A nanobody against Caenorhabditis elegans profilin-1

An arginine stands just after a proline on a loop of profilin-1 (pfn-1), an actin-binding protein from Caenorhabditis elegans. That loop and the strands and helices around it form the site considered here. Nothing below is measured in the laboratory; structures and outcomes alike are computed.

Target: MSGWNAYIDTMTAAAPSIKRCAIVGAADGSVWARTEADNVFKASEEELKTFVALFNDVTQVPAKGADIEGVHYVVPRTEESLIFGKKENTGFFAVKTKSAVLIAVYEGPNEVAAQVRKAVESMQTYLNNAGY

Starting nanobody: EVQLVESGGGLVQPGGSLTLSCAASGFTFDDYALAWYRQAPGKKRELVAGISSGGDTVYMDSVKGRFTISRDNAKNSVYLQMNSLRAEDTAVYYCAAPKPPYEGYGFDYWGQGTLVTVSS

Folding the sequences together gives this model.
Amino acid sequence: MSGWNAYIDTMTAAAPSIKRCAIVGAADGSVWARTEADNVFKASEEELKTFVALFNDVTQVPAKGADIEGVHYVVPRTEESLIFGKKENTGFFAVKTKSAVLIAVYEGPNEVAAQVRKAVESMQTYLNNAGY
Amino acid sequence: EVQLVESGGGLVQPGGSLTLSCAASGFTFDDYALAWYRQAPGKKRELVAGISSGGDTVYMDSVKGRFTISRDNAKNSVYLQMNSLRAEDTAVYYCAAPKPPYEGYGFDYWGQGTLVTVSS
Repeated sequence: MSGWNAYIDTMTAAAPSIKRCAIVGAADGSVWARTEADNVFKASEEELKTFVALFNDVTQVPAKGADIEGVHYVVPRTEESLIFGKKENTGFFAVKTKSAVLIAVYEGPNEVAAQVRKAVESMQTYLNNAGY
Repeated sequence: EVQLVESGGGLVQPGGSLTLSCAASGFTFDDYALAWYRQAPGKKRELVAGISSGGDTVYMDSVKGRFTISRDNAKNSVYLQMNSLRAEDTAVYYCAAPKPPYEGYGFDYWGQGTLVTVSS
């Protein structure tokens, strides 16, 4: 899925506080693209399969939190196609499209979280409109 | 309409203990995660501990084993038990919640804070 790397670049450029991100298949968590090299997104296949399954019923997620890259996050709340988590000065936003889940891990205070959310939601909208 | 009121701060010796309390109103408390943040002079606010609606917890590494977050849904309250206090724990402590009804990107609403000073 080499063409998917351009969407990784678009999200990281739109929100520089994103440290790592990935686009994964919504059905099975298979990696379509991810940040590489110095900022490798390091979630295992088993972890990603478990993570994308959270979108089958997002209302259960706040009770248990979520794990990505071996890090446990408290999930303050969810929306139908959005999960976000917090741990110390880091967090994640994850959004579901028709076929994929977009995951962005960022560092920074709550003020930068809005930029990250906007970046992933903009890409969510773009991919949905493109049929993905 | 959301209100978060912290209490329990004060002056304490190193090695001492305090319990912070936060009374919440204006939202369906049981449905929301809650958190404690702190801000030391000249530093940015940092998440100390969080607790999900179901009781799952997360802590910053420097407070693990010393601090315990808990919640009492019947009283709409969240607590932070702070043991083995150190000088670096000196800060204003804030109770935080997501602001309903909300597009939410974290713990977006906080009270006025309660001061904890750890000094001999």

Numbering runs sequentially along each chain, not by an antibody scheme. Swaps are always in the binder, and each variant is compared with its parent, the best design so far.

A33P+Y102P places prolines in CDR1 and CDR3. The starting design has no reliable pose, so neither old residue has contacts to describe. With these swaps the binder is predicted to be equally poor, and they are dropped. It still finds no settled position on the target.

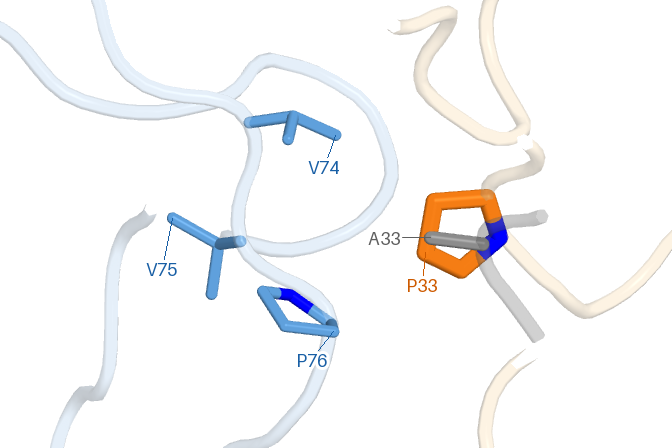
A33P near target Val74, Val75 and Pro76, with the old side chain gray, the new one orange and target residues blue. The close-ups each come from a single predicted structure, whose polar contacts are dashed; some don't hold up in repeat predictions, and the text doesn't count them.

D30R+Y102P pairs the same CDR3 proline with a charge reversal in CDR1, again with no known contacts beforehand. Following these swaps, the binder is expected to bind far more tightly, and it becomes the parent. The Pro102 backbone hydrogen-bonds to target Arg117, while binder Arg30 finds no lasting partner. Proline may stiffen CDR3 in a useful shape, although this variant cannot separate the two swaps.

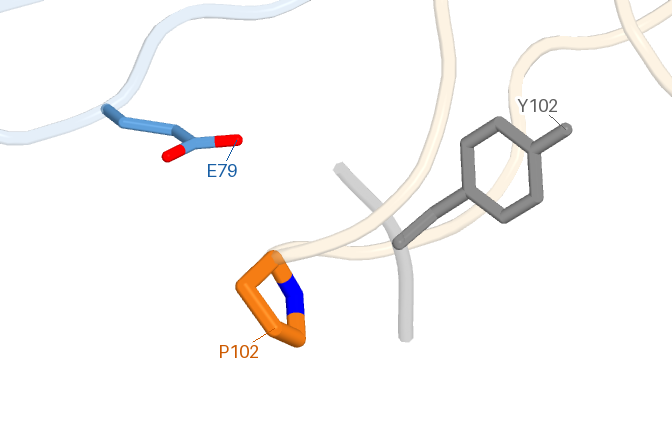
Y102P near target Glu79, with the old binder laid onto the new pose.

R30D+P102D restores Asp30 and replaces the proline that bonds to target Arg117. In silico this looks like a large downgrade, and the parent stays. The defined pose disappears. Aspartate may loosen the loop or be repelled by nearby target Glu79, though position 30 could also contribute.

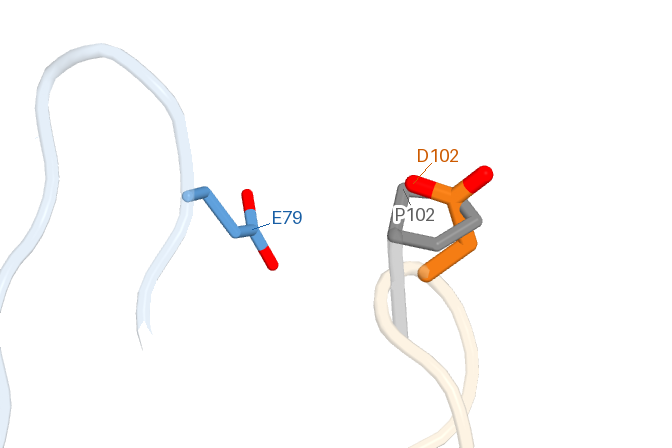
P102D near target Glu79.

S52G+S53T+P100E changes CDR2 and CDR3. Both serines hydrogen-bond to the backbone of target Ala63, Ser53 also bonds to that of target Pro62, and binder Pro100 grazes target Arg77. The swaps are predicted to give a much stronger binder, and all carry forward. Thr53 keeps backbone bonds to both target residues and now rests against Pro62, while binder Asp56 gains contact with target His72. Gly52 only brushes target Pro62 and Val74, and Glu100 remains marginal. The threonine methyl and the room left by glycine may seat CDR2 better, but no swap is isolated.

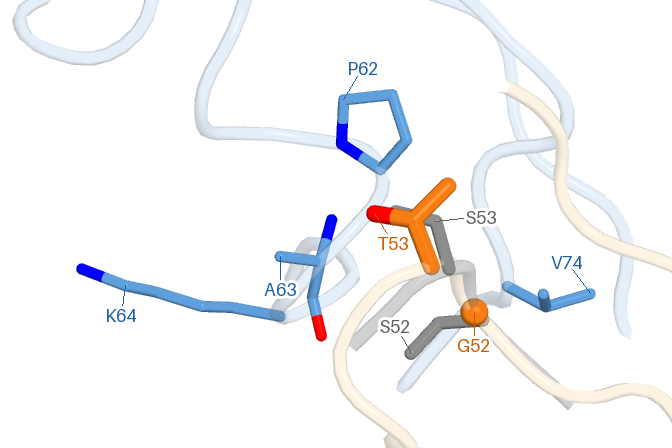
S53T and S52G beside target Pro62, Ala63, Lys64 and Val74.

R30D+T53S+Y109S removes that methyl near target Pro62 and changes two residues with no lasting target contact. The variant is expected to bind slightly less tightly and is set aside. Ser53 makes the same kinds of contact as threonine and the other two stay clear, so the contacts do not explain the dip.

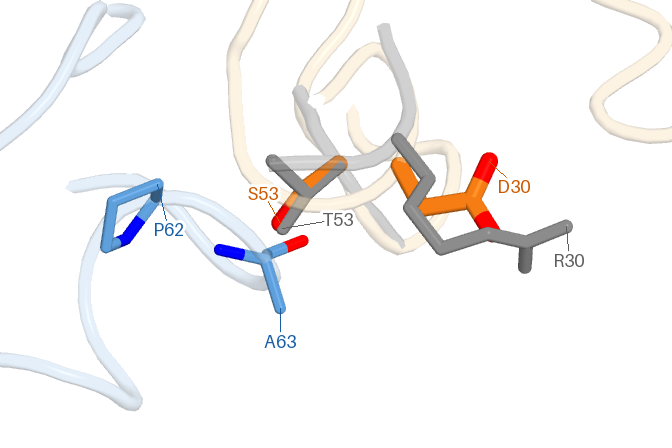
T53S and R30D, with target Pro62 and Ala63.

G50F+Y105M enlarges a glycine that skims target Val74 and replaces a tyrosine lying against target Ala113 and Ala114. The computed result is a large downgrade, so the parent stands. No reliable pose remains. Phenylalanine may crowd the interface, methionine may cover the target helix less well than a flat ring, or both.

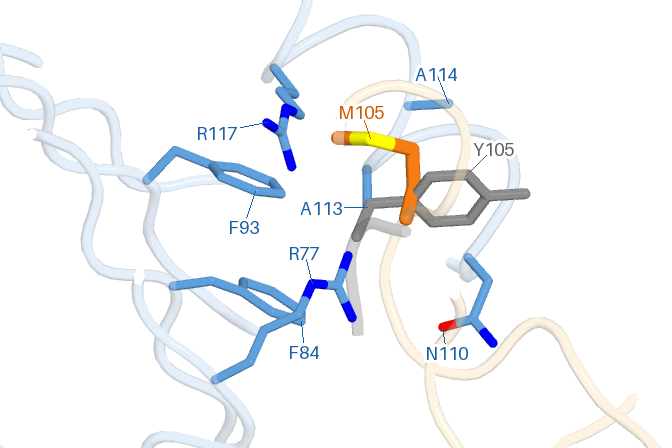
Y105M among target Arg77, Phe84, Phe93, Asn110, Ala113, Ala114 and Arg117.

I51V shortens a CDR2 residue in faint contact with target Val74. The swap is predicted to leave an about equally good binder and is not adopted. Valine keeps that contact, and binder Gly54 gains a backbone hydrogen bond with target Ala63 without evident benefit.

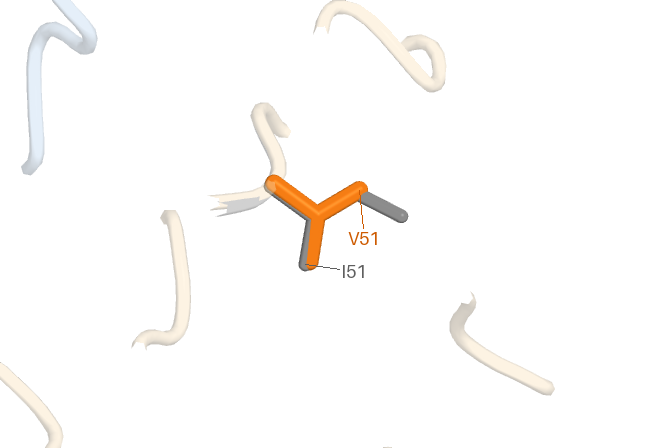
I51V, with no target residue close enough to draw.

L34M alters a CDR1 residue that has no consistent target partner. Modelled binding is about as tight as before, and the parent is retained. Methionine also stays out of the interface, which probably explains the indifference.

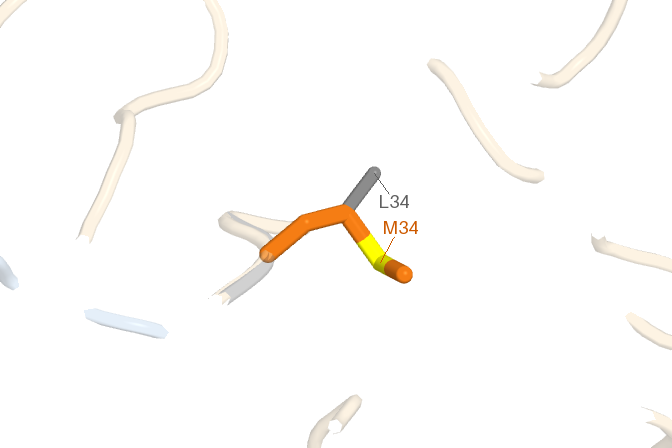
L34M, with no target residue within drawing range.

I51V+G54A combines the shortening near target Val74 with a methyl on Gly54, which lightly meets target Pro62 and Ala63. In silico it looks like a wash, leaving the parent unchanged. Ala54 settles against target Ala63 and binder Asp108 hydrogen-bonds to target Asn110, but binder Tyr59 loses its backbone bond to target Lys87. The gains and the loss may cancel.

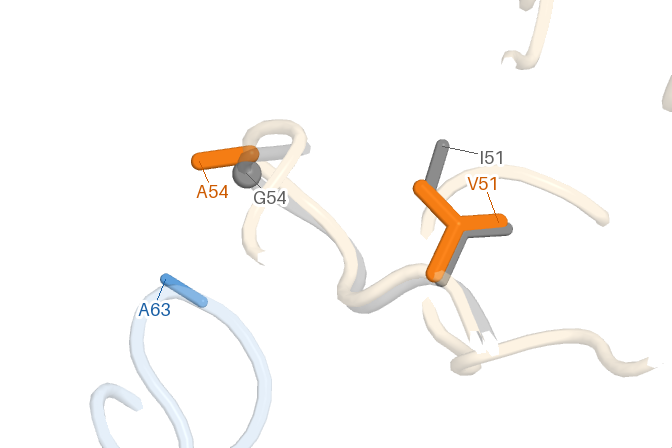
G54A and I51V, with target Ala63.

L34M+I51V+G54A joins these swaps, at positions whose target contacts are faint or absent. Together they are predicted to make a slightly stronger binder, which becomes the parent. The contacts with target Ala63 and Asn110 appear again, and this time the Tyr59 bond survives. Met34 still has no target partner, so any help it gives is probably indirect and dependent on the other swaps.

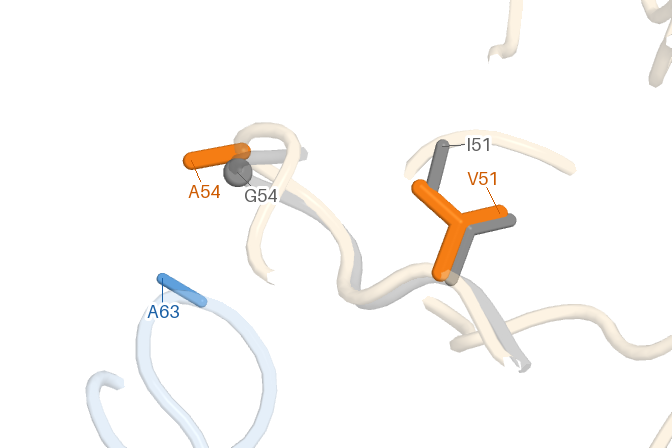
G54A and I51V in the variant that includes L34M, with target Ala63.

G104D puts an acid on a CDR3 glycine whose backbone hydrogen-bonds to target Arg117. Following this swap, the binder is expected to bind less tightly, and glycine stays. Asp104 lies against target Arg77 and forms a salt bridge with it, and binder Tyr105 gains bonds to target Lys86 and Arg117. However, the glycine's bond is gone, and binder Tyr59, Pro98 and Pro101 lose contacts with target Lys87, Arg77 and Glu79, respectively. The loop appears to rearrange at a cost the salt bridge cannot repay.

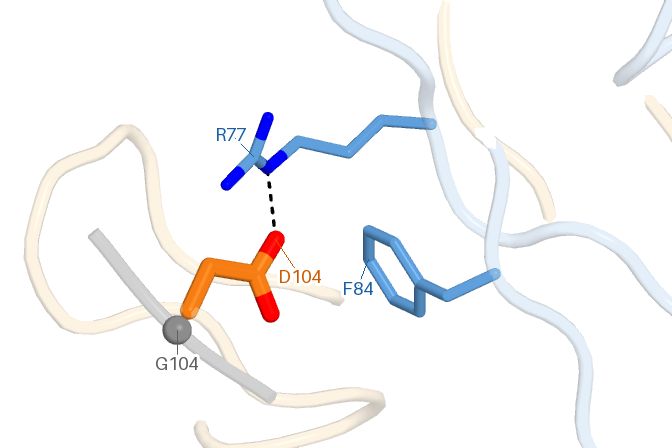
G104D beside target Arg77 and Phe84.

R30D+D31T+P101A changes two CDR1 residues without stable contacts and a proline that rests on target Arg77 and Glu79. The computed outcome is about even, and the parent remains. Ala101 keeps only the Glu79 contact, while Thr31 grazes target Pro62 and Pro76. This proline's ring seems dispensable, at least alongside these swaps.

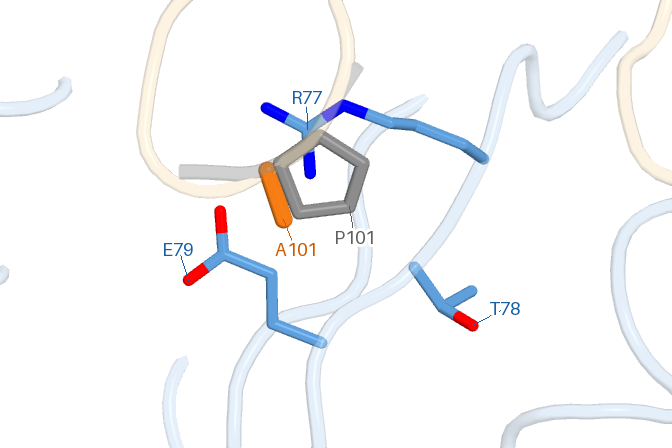
P101A beside target Arg77, Thr78 and Glu79.

R30N+D31V removes both charges from the same unengaged CDR1 pair. The swaps leave predicted affinity about the same and are not kept. Asn30 stays free and Val31 just reaches target Pro62, suggesting that both positions lie at the margin of the site.

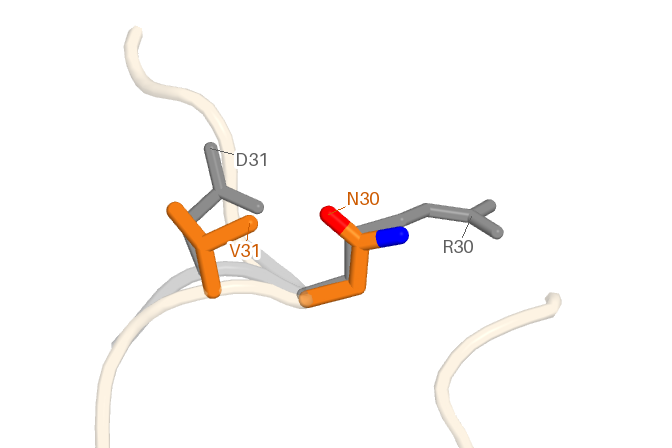
D31V and R30N, with no target residue near enough to show.

R30D+D31T+Y59F changes that pair again and takes the hydroxyl from Tyr59, whose backbone bonds to target Lys87. The variant is expected to bind about as tightly as the parent, which stays. Phe59 preserves the bond, as is reasonable for an interaction that does not use the hydroxyl.

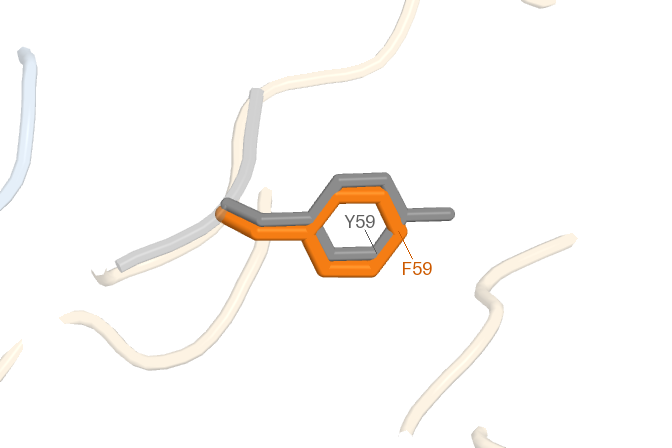
Y59F, with no target residue close enough to appear.

R30D+D31T+A33G combines the same marginal swaps with the trimming of Ala33, which leans on target Pro76 and shares a backbone hydrogen bond with it. In silico this looks like a wash and is not adopted. Gly33 keeps the bond but loses the packing, Thr31 brushes target Pro76, and binder Val58 loses contact with target Lys87. The backbone seems to matter more here than the methyl. Proline has no amide hydrogen to donate, which may explain why A33P+Y102P finds no pose.

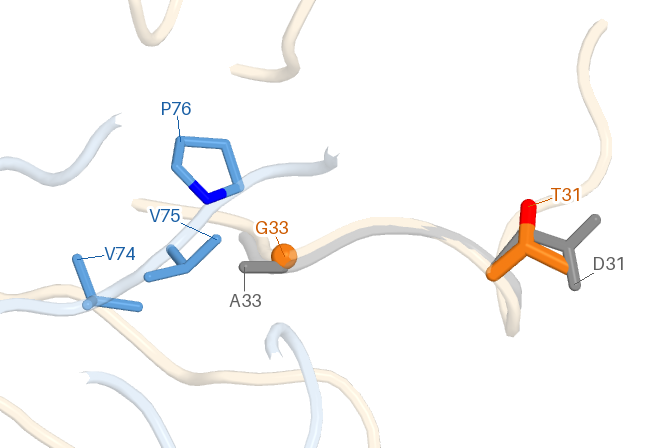
A33G and D31T near target Val74, Val75 and Pro76.

The best design overall is D30R+L34M+I51V+S52G+S53T+G54A+P100E+Y102P. It has a confidently modelled interface and is predicted to bind far better than the start.

Final nanobody: EVQLVESGGGLVQPGGSLTLSCAASGFTFRDYAMAWYRQAPGKKRELVAGVGTAGDTVYMDSVKGRFTISRDNAKNSVYLQMNSLRAEDTAVYYCAAPKEPPEGYGFDYWGQGTLVTVSS

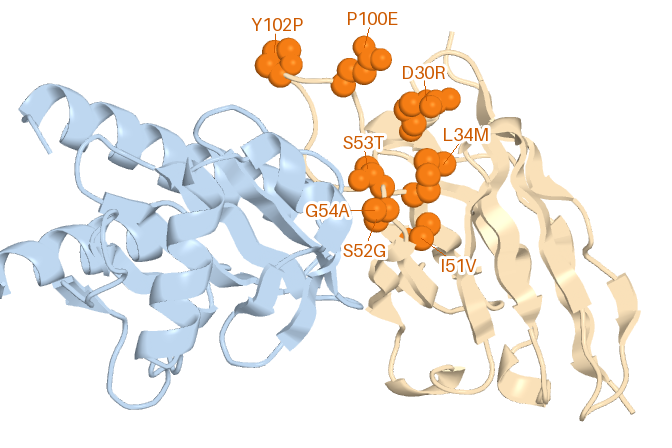
The whole final complex, with the target pale blue, the binder pale orange and side chains that differ from the start as orange spheres.

The predictions favor a CDR3 that meets the target's arginines with its backbone: binder Lys99 and Glu103 bond to target Arg77, and binder Pro102 and Gly104 to target Arg117. Proline at 102 and glycine at 104 are the preferred residues among those tried. Aromatic side chains supply packing, with binder Tyr32 on target Arg77, Tyr105 on the target helix at Ala113 and Ala114, and Phe107 on target Val74, Pro76 and Lys86. Binder position 33 suits a small residue able to bond with the backbone of target Pro76.

In CDR2, the predictions favor compact residues, Gly52, Thr53 and Ala54, facing target Pro62 and Ala63. Binder Asp56 and Val58 cover the target strand around His72, and framework Leu47, Met60 and Asp61 meet the stretch from Lys86 to Glu88, including a salt bridge from Asp61 to target Lys87, though none of these five is varied. Once the pose is established, binder positions 30 and 31 tolerate varied chemistry. The swaps to avoid are aspartate at 104 and, on evidence from combined swaps only, aspartate at 102, proline at 33, and G50F+Y105M.